# Designing a nanobody against a DUF1579 protein

The target is a DUF1579 domain-containing protein from Xanthomonadales: MRSFSRLAPVALCAFALFVGHATAGPRQAAANGLDAAAKAKLVGRHRLTLQWIGWSDLSAAGALTVEDRGGELRVSGEQIGRGDSEGDFVRVSGKIVSAANDGFVFEGKIVTRVSHIAGGAECERDGRFTFKTKGGRKYWRLQEMDNPCDSATDYVDIYFRGI

The starting nanobody, numbered sequentially, is: EVQLVESGGGLVQAGESLRLSCAASGSIFSSDFVGWYRQPPGKQREGVAAIFSRGYIKYAESVKGRFAISKANAKNTVYLQMNSLRPEDTAVYYCKVGLSKTEYWGQGTQVTVSS

A model of the two together, with the target as the first chain:
């Protein structure tokens, strides 16, 4: 009959070295795919664009932040138009509910306002939305692109961290 | 899928004009976006002119009043008329078309404006 192992005595392991858990990385077996690798890509600051506003280059990009609040990935971001895009915007608020290698599922609100769409009215998406990347892209793109308020196609892009 | 081929680039003197063409291998009638971008030597690619859905047009501030973008659906072609060219307009010019939620890029055409 084998006696179980015991934690090393502090005297033998009283070396300034921690013989305990050198890392406490969470063991994620969750079906939602929000493991440490996914969180490393998602948590932090990102550039945010709606192509109607940020079509020319990233100097016009907005910002979006993903925060880990007790395991919940909270999302908040906006892009505010200037010059030819004065009064235009995209706002994103909600949470990331799942992730995969090529993207994630967002739940919350995406509000857009573009002067030549829906007569310049605000247009709200509220629900679950998929952001995906492909090829050599440096961003995830909203997959539910059809504007719900007018016959237009919205490209909403969240750039990888460091971009 | 759709292929885009730019043409009309070349070497010109400052103050002269060029017209770029971007021929698509398929229909661009339903495009969500057509645009011209340029990459100057040693710099990042930047937007020059774009036609959005419903014919809404935007230009980079540096080219307003000198450049004009147009789309000829019957010819599946996007144009960029470039007038009063300046040395800072020197770049590789690329067209971009957004169609059926997919983006297509051409391979580019060189424009060089000498003083």

All structures and outcomes here are computed predictions, not measurements.

1. What does Tyr59Arg/Gly98Met do to the starting nanobody? The modelled interaction gets stronger, and this variant becomes the current lead. In CDR3, Gly98 only grazes target Tyr155, whereas methionine supplies a flexible nonpolar side chain that rests against target Gln51 and Tyr155. CDR2 position 59 stays peripheral. Better packing is a plausible explanation, though the substitutions are not tested separately.

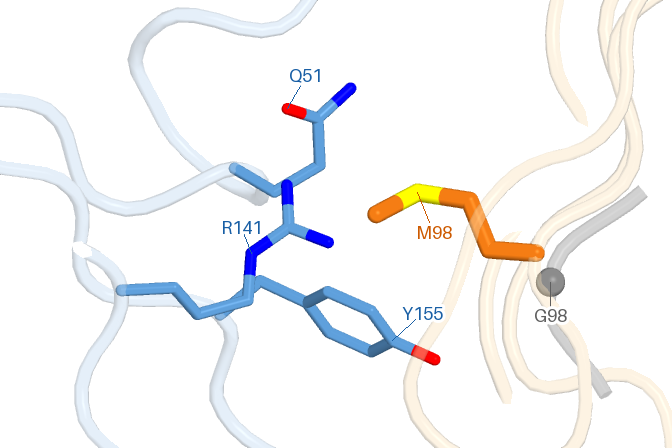
Gly98Met is shown with the old residue in gray, the new in orange, and target Gln51, Arg141 and Tyr155 in blue. Here and below, any dashes link polar atoms that lie close in one sampled model; the text goes by what most predictions agree on, which may be fewer bonds.

2. How does Phe33Thr/Lys96Thr fare? It brings a large predicted loss. Phe33 in CDR1 lies against target Trp55, and Lys96 in CDR3 brushes target Gln51. Neither threonine holds a contact, probably for lack of reach, and binder Asp32 loses its hydrogen bond to target Thr153.

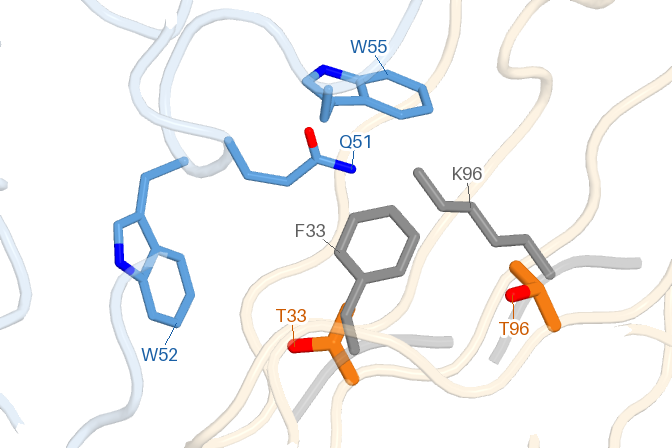
Phe33Thr/Lys96Thr is shown with target Gln51, Trp52 and Trp55.

3. What follows from Ser53Ala/Tyr56Phe in CDR2? Predicted binding is essentially unchanged, so the current lead stays. Each substitution removes a hydroxyl. Position 53 still skims target Trp52 and His116, and the ring at 56 still meets that histidine, suggesting that neither hydroxyl matters much here.

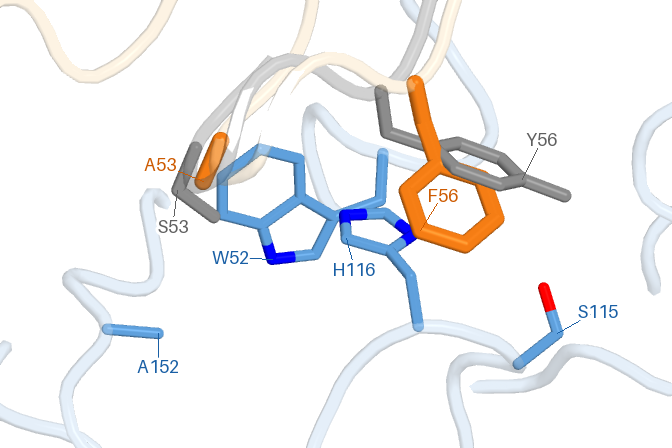
Ser53Ala/Tyr56Phe appears beside target Trp52, Ser115, His116 and Ala152.

4. What happens with Phe52Asp/Glu103Arg? The variant is far inferior by the score. Phe52 in CDR2 nestles against target Trp52, Trp55 and His116, while Glu103 in CDR3 forms salt bridges with target Arg137 and Arg141. The variant cannot be placed reliably, but a charge among aromatic rings and an arginine facing arginines are both likely to be costly.

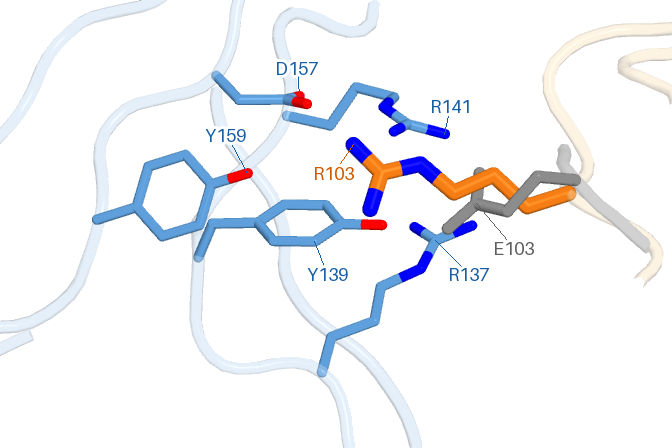
Glu103Arg is laid onto the earlier design's pose, near target Arg137, Tyr139 and Arg141.

5. How does CDR3 respond to Ser100Arg/Lys101Asp? The predicted gain is large, and both substitutions enter the current lead. Where serine had no stable partner, Arg100 forms a salt bridge with target Asp146 and hydrogen bonds with target Thr153 and Tyr155. Asp101 keeps the lysine's contact with target Met145, adding salt bridges to target Arg137 and Arg141 and hydrogen bonds to target Lys134 and Gln143. The loop's charges now appear to complement the surface opposite.

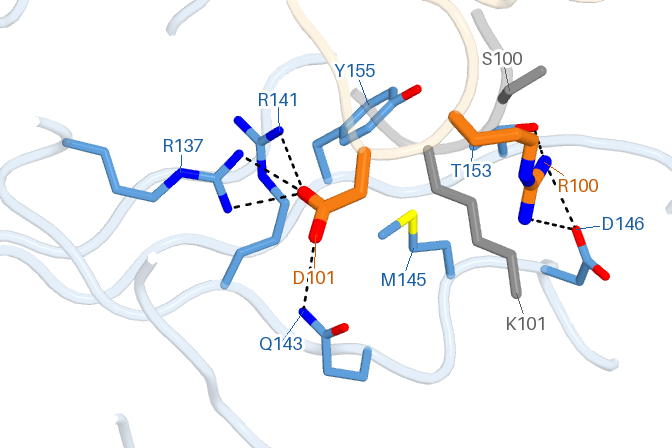
Ser100Arg/Lys101Asp is drawn with target Arg137, Arg141, Gln143, Met145 and Asp146.

6. What is the effect of Asp32Ser/Asp101Pro? The modelled interaction gets much weaker. In CDR1, Ser32 still touches target Tyr155 but lacks the aspartate's hydrogen bonds to it and to target Thr153. Proline has neither a charge nor a backbone NH, and position 101 trades its polar network for simple packing against target Arg137.

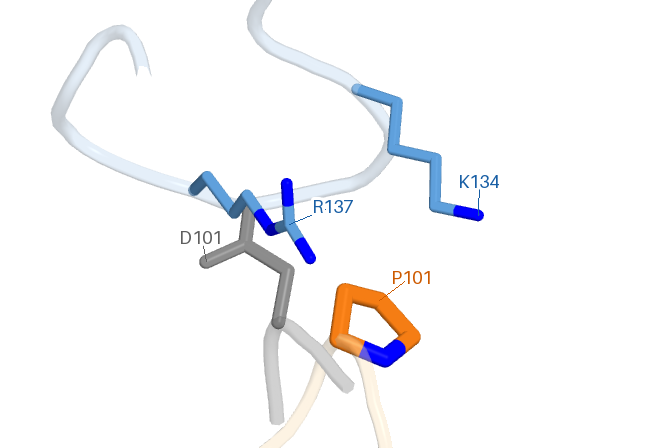
Asp101Pro is shown near target Lys134 and Arg137, with the old binder laid onto the new pose.

7. Where does Phe52His/Asp101Glu leave the design? The predicted effect is strongly negative. His52 keeps the phenylalanine's contacts with target Trp52 and Trp55, but not Gln51. The longer Glu101 pairs with target Lys134 and Arg137 while letting go of Arg141 and Gln143. Preserving a ring and a charge is apparently not enough.

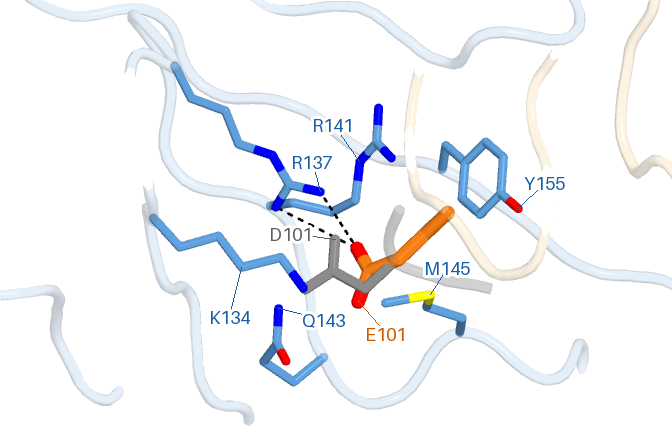
Asp101Glu appears among target Lys134, Arg137, Arg141 and Gln143.

8. What about Arg54Lys/Glu103Asp? It is predicted to improve binding and becomes the current lead. In CDR2, Lys54 retains the salt bridge to target Asp150 and extends its packing from target Ser151 to Asp150 and Ala152. Asp103 keeps the hydrogen bond to target Tyr139 and gains a salt bridge to target Arg141. Either shorter side chain may fit its site better.

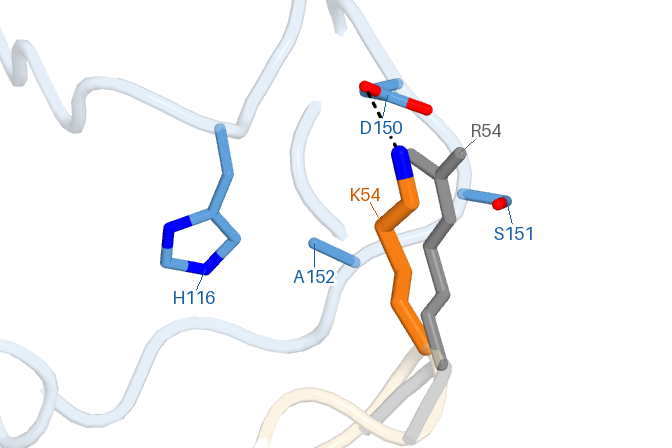
Arg54Lys is shown beside target His116, Asp150, Ser151 and Ala152.

9. How does Phe33Met/Arg59Tyr compare? It is inferior by the score. Met33 gives up the ring's contacts with target Gln51 and Trp55, and binder Ser53 loses its hydrogen bond to the backbone of target Thr153. Position 59 remains marginal. A flexible chain may be a poor stand-in for a flat ring.

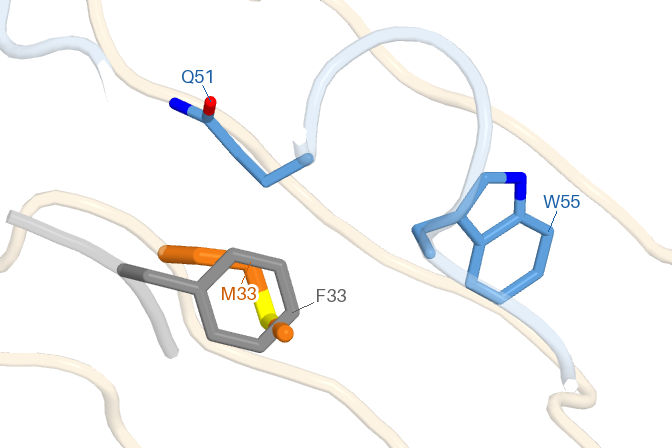
Phe33Met is drawn with target Gln51 and Trp55.

10. What comes of Lys54Asn/Arg59Lys? The modelled interaction holds about level, and the current lead is kept. Asn54 leaves the target's Asp150 loop, instead touching target Trp52 and hydrogen bonding to target His116. Lys59, like arginine, hardly engages. The new contacts may offset the lost salt bridge.

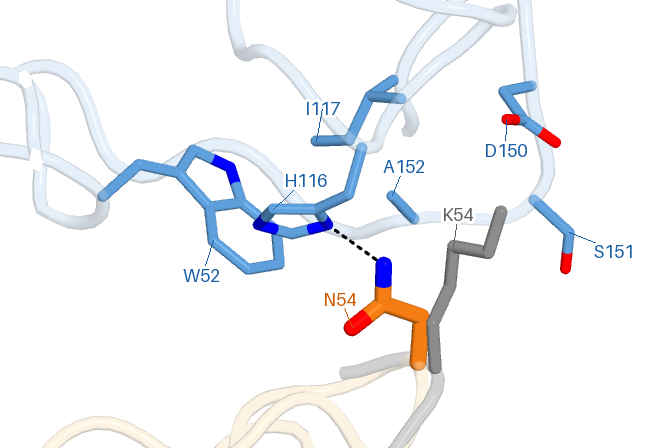
Lys54Asn appears with target Trp52, His116 and Asp150.

11. How does the interface take Ala50Lys/Met98Arg? The pair is predicted to impair binding severely. Ala50 in CDR2 sits against target Trp55, and Met98 against target Gln51 and Tyr155. No dependable arrangement emerges for the variant, so it is only an inference that long, positive side chains crowd these packing sites.

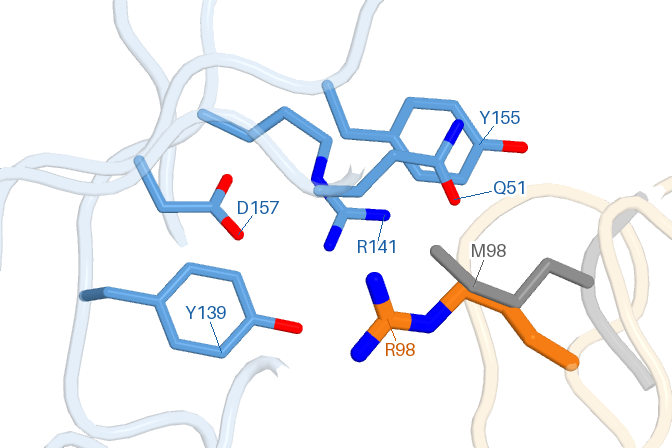
Met98Arg is shown with target Gln51, Tyr139, Arg141 and Tyr155.

12. What does Phe33Asn/Arg100Glu bring? A large predicted loss follows. Asn33 hydrogen bonds to target Gln51 but no longer covers target Trp55. Glu100 still touches target Met145, yet loses the salt bridge to target Asp146, which it probably repels. Binder Asp32 also loses its hydrogen bonds.

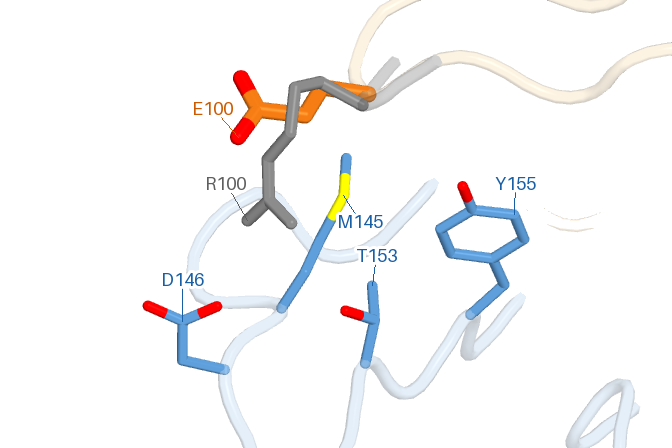
Arg100Glu is drawn near target Met145, Asp146, Thr153 and Tyr155.

13. What results from Tyr56Phe/Asp101Pro? The modelled interaction becomes far weaker. Phe56 stays against target His116 but parts from target Trp52. Pro101 makes backbone hydrogen bonds to target Arg137 and Arg141, without the aspartate's salt bridges. Since Tyr56Phe was tolerated in variant 3, suspicion falls on proline, although it is never tested alone.

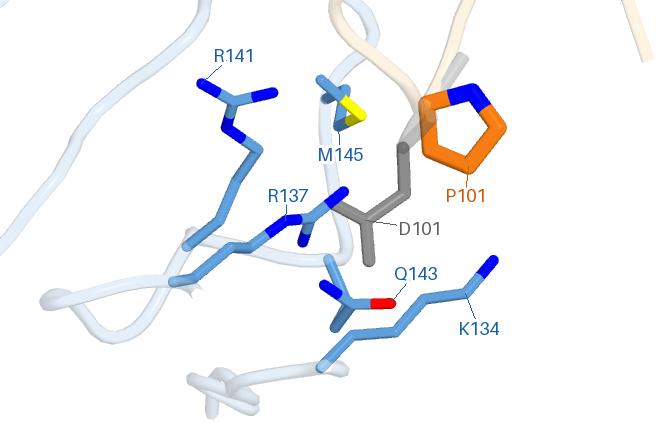
Asp101Pro appears beside target Lys134, Arg137, Arg141 and Gln143.

14. Which way does Lys54Val/Met98Tyr move the prediction? The predicted effect is sharply negative. Val54 forfeits the salt bridge to target Asp150 and scarcely reaches target Ser151. Tyr98 keeps target Tyr155 and hydrogen bonds to target Arg141, but loses target Gln51. Binder Asp32 and Ser53 both lose hydrogen bonds to target Thr153, so the disturbance seems to spread.

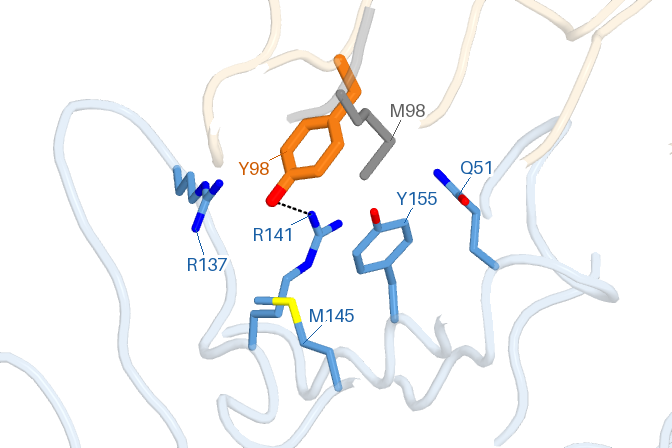
Met98Tyr is shown among target Gln51, Arg141 and Tyr155.

15. How does Arg100Tyr/Asp103Ser perform? By the score, it is greatly inferior. Tyr100 lacks the arginine's pairing with target Asp146 and merely brushes target Tyr155, while Ser103 lets go of target Tyr139 and Arg141. The nanobody shifts on the target, perhaps because these charged anchors are gone.

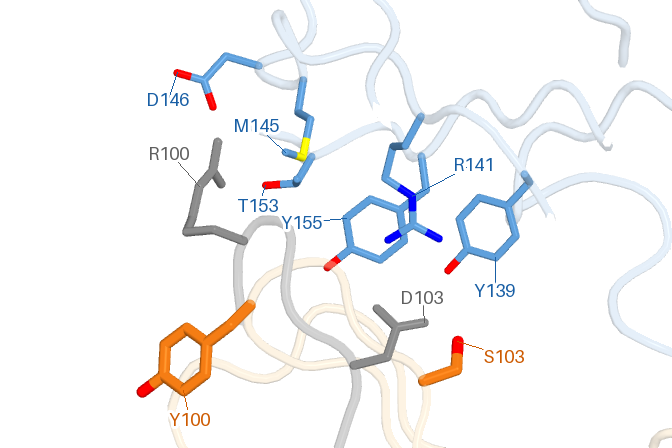
Arg100Tyr/Asp103Ser is drawn with target Tyr139, Arg141, Asp146 and Tyr155.

16. What happens with Phe33Leu/Thr102Asp? It is predicted to impair binding. In CDR3, Asp102 turns a hydrogen bond with target Lys134 into a salt bridge. Leu33, however, loses target Gln51 and only grazes target Trp55, and binder Ser53 separates from target Thr153. The added charge pairing apparently does not cover these losses.

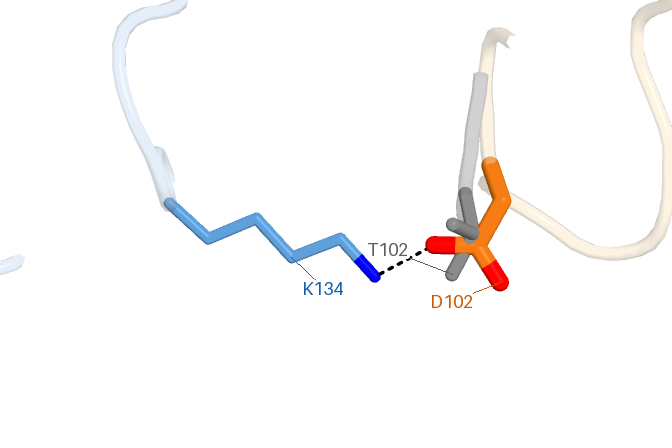
Thr102Asp appears next to target Lys134.

17. How does Phe33Ser/Asp103Tyr turn out? The predicted loss is large. Ser33 has no lasting contact where phenylalanine met target Gln51 and Trp55. The bulky, neutral Tyr103 replaces bonds to target Tyr139 and Arg141 with glancing contacts. Framework Gly47 also loses a hydrogen bond to target Ser56, suggesting a wider change in fit.

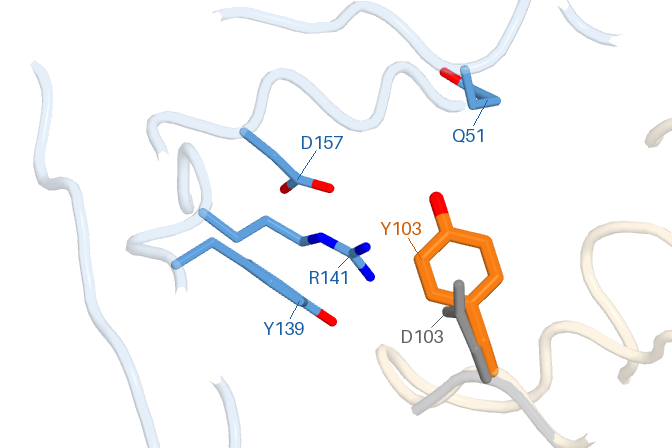
Asp103Tyr is shown near target Gln51, Tyr139, Arg141 and Asp157, with the old binder laid onto the new pose.

The best design overall is variant 8, far superior to the start by the score. It carries Arg54Lys/Tyr59Arg/Gly98Met/Ser100Arg/Lys101Asp/Glu103Asp, and its interface is modelled with confidence.

Its sequence is: EVQLVESGGGLVQAGESLRLSCAASGSIFSSDFVGWYRQPPGKQREGVAAIFSKGYIKRAESVKGRFAISKANAKNTVYLQMNSLRPEDTAVYYCKVMLRDTDYWGQGTQVTVSS

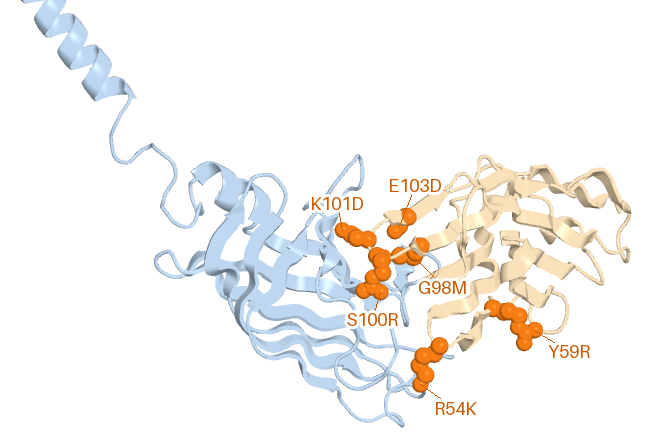
The whole final complex shows the target in pale blue, the binder in pale orange, and side chains that differ from the start as orange spheres.

What does this target want from a binder? Because substitutions come in pairs, preferences at single positions are inferences. The predictions favor a charge-matched CDR3: arginine at 100 for target Asp146, and short acidic side chains at 101 and 103 for the target's basic patch around Arg137 and Arg141. They also favor nonpolar packing around target Gln51, Trp52, Trp55 and Tyr155, supplied by binder Phe33, Phe52, Met98 and a small Ala50. Binder Asp32 adds hydrogen bonds, as do the untested Tyr37, Gly47 and Lys58.

Binder position 59 looks permissive, 56 can apparently do without its hydroxyl, and 54 accepts lysine or asparagine. The predictions argue against replacing Phe33, whose every substitution accompanies a loss. They likewise disfavor charges at 50, 52 or 98, proline or glutamate at 101, and removing or reversing the charges at 100 and 103.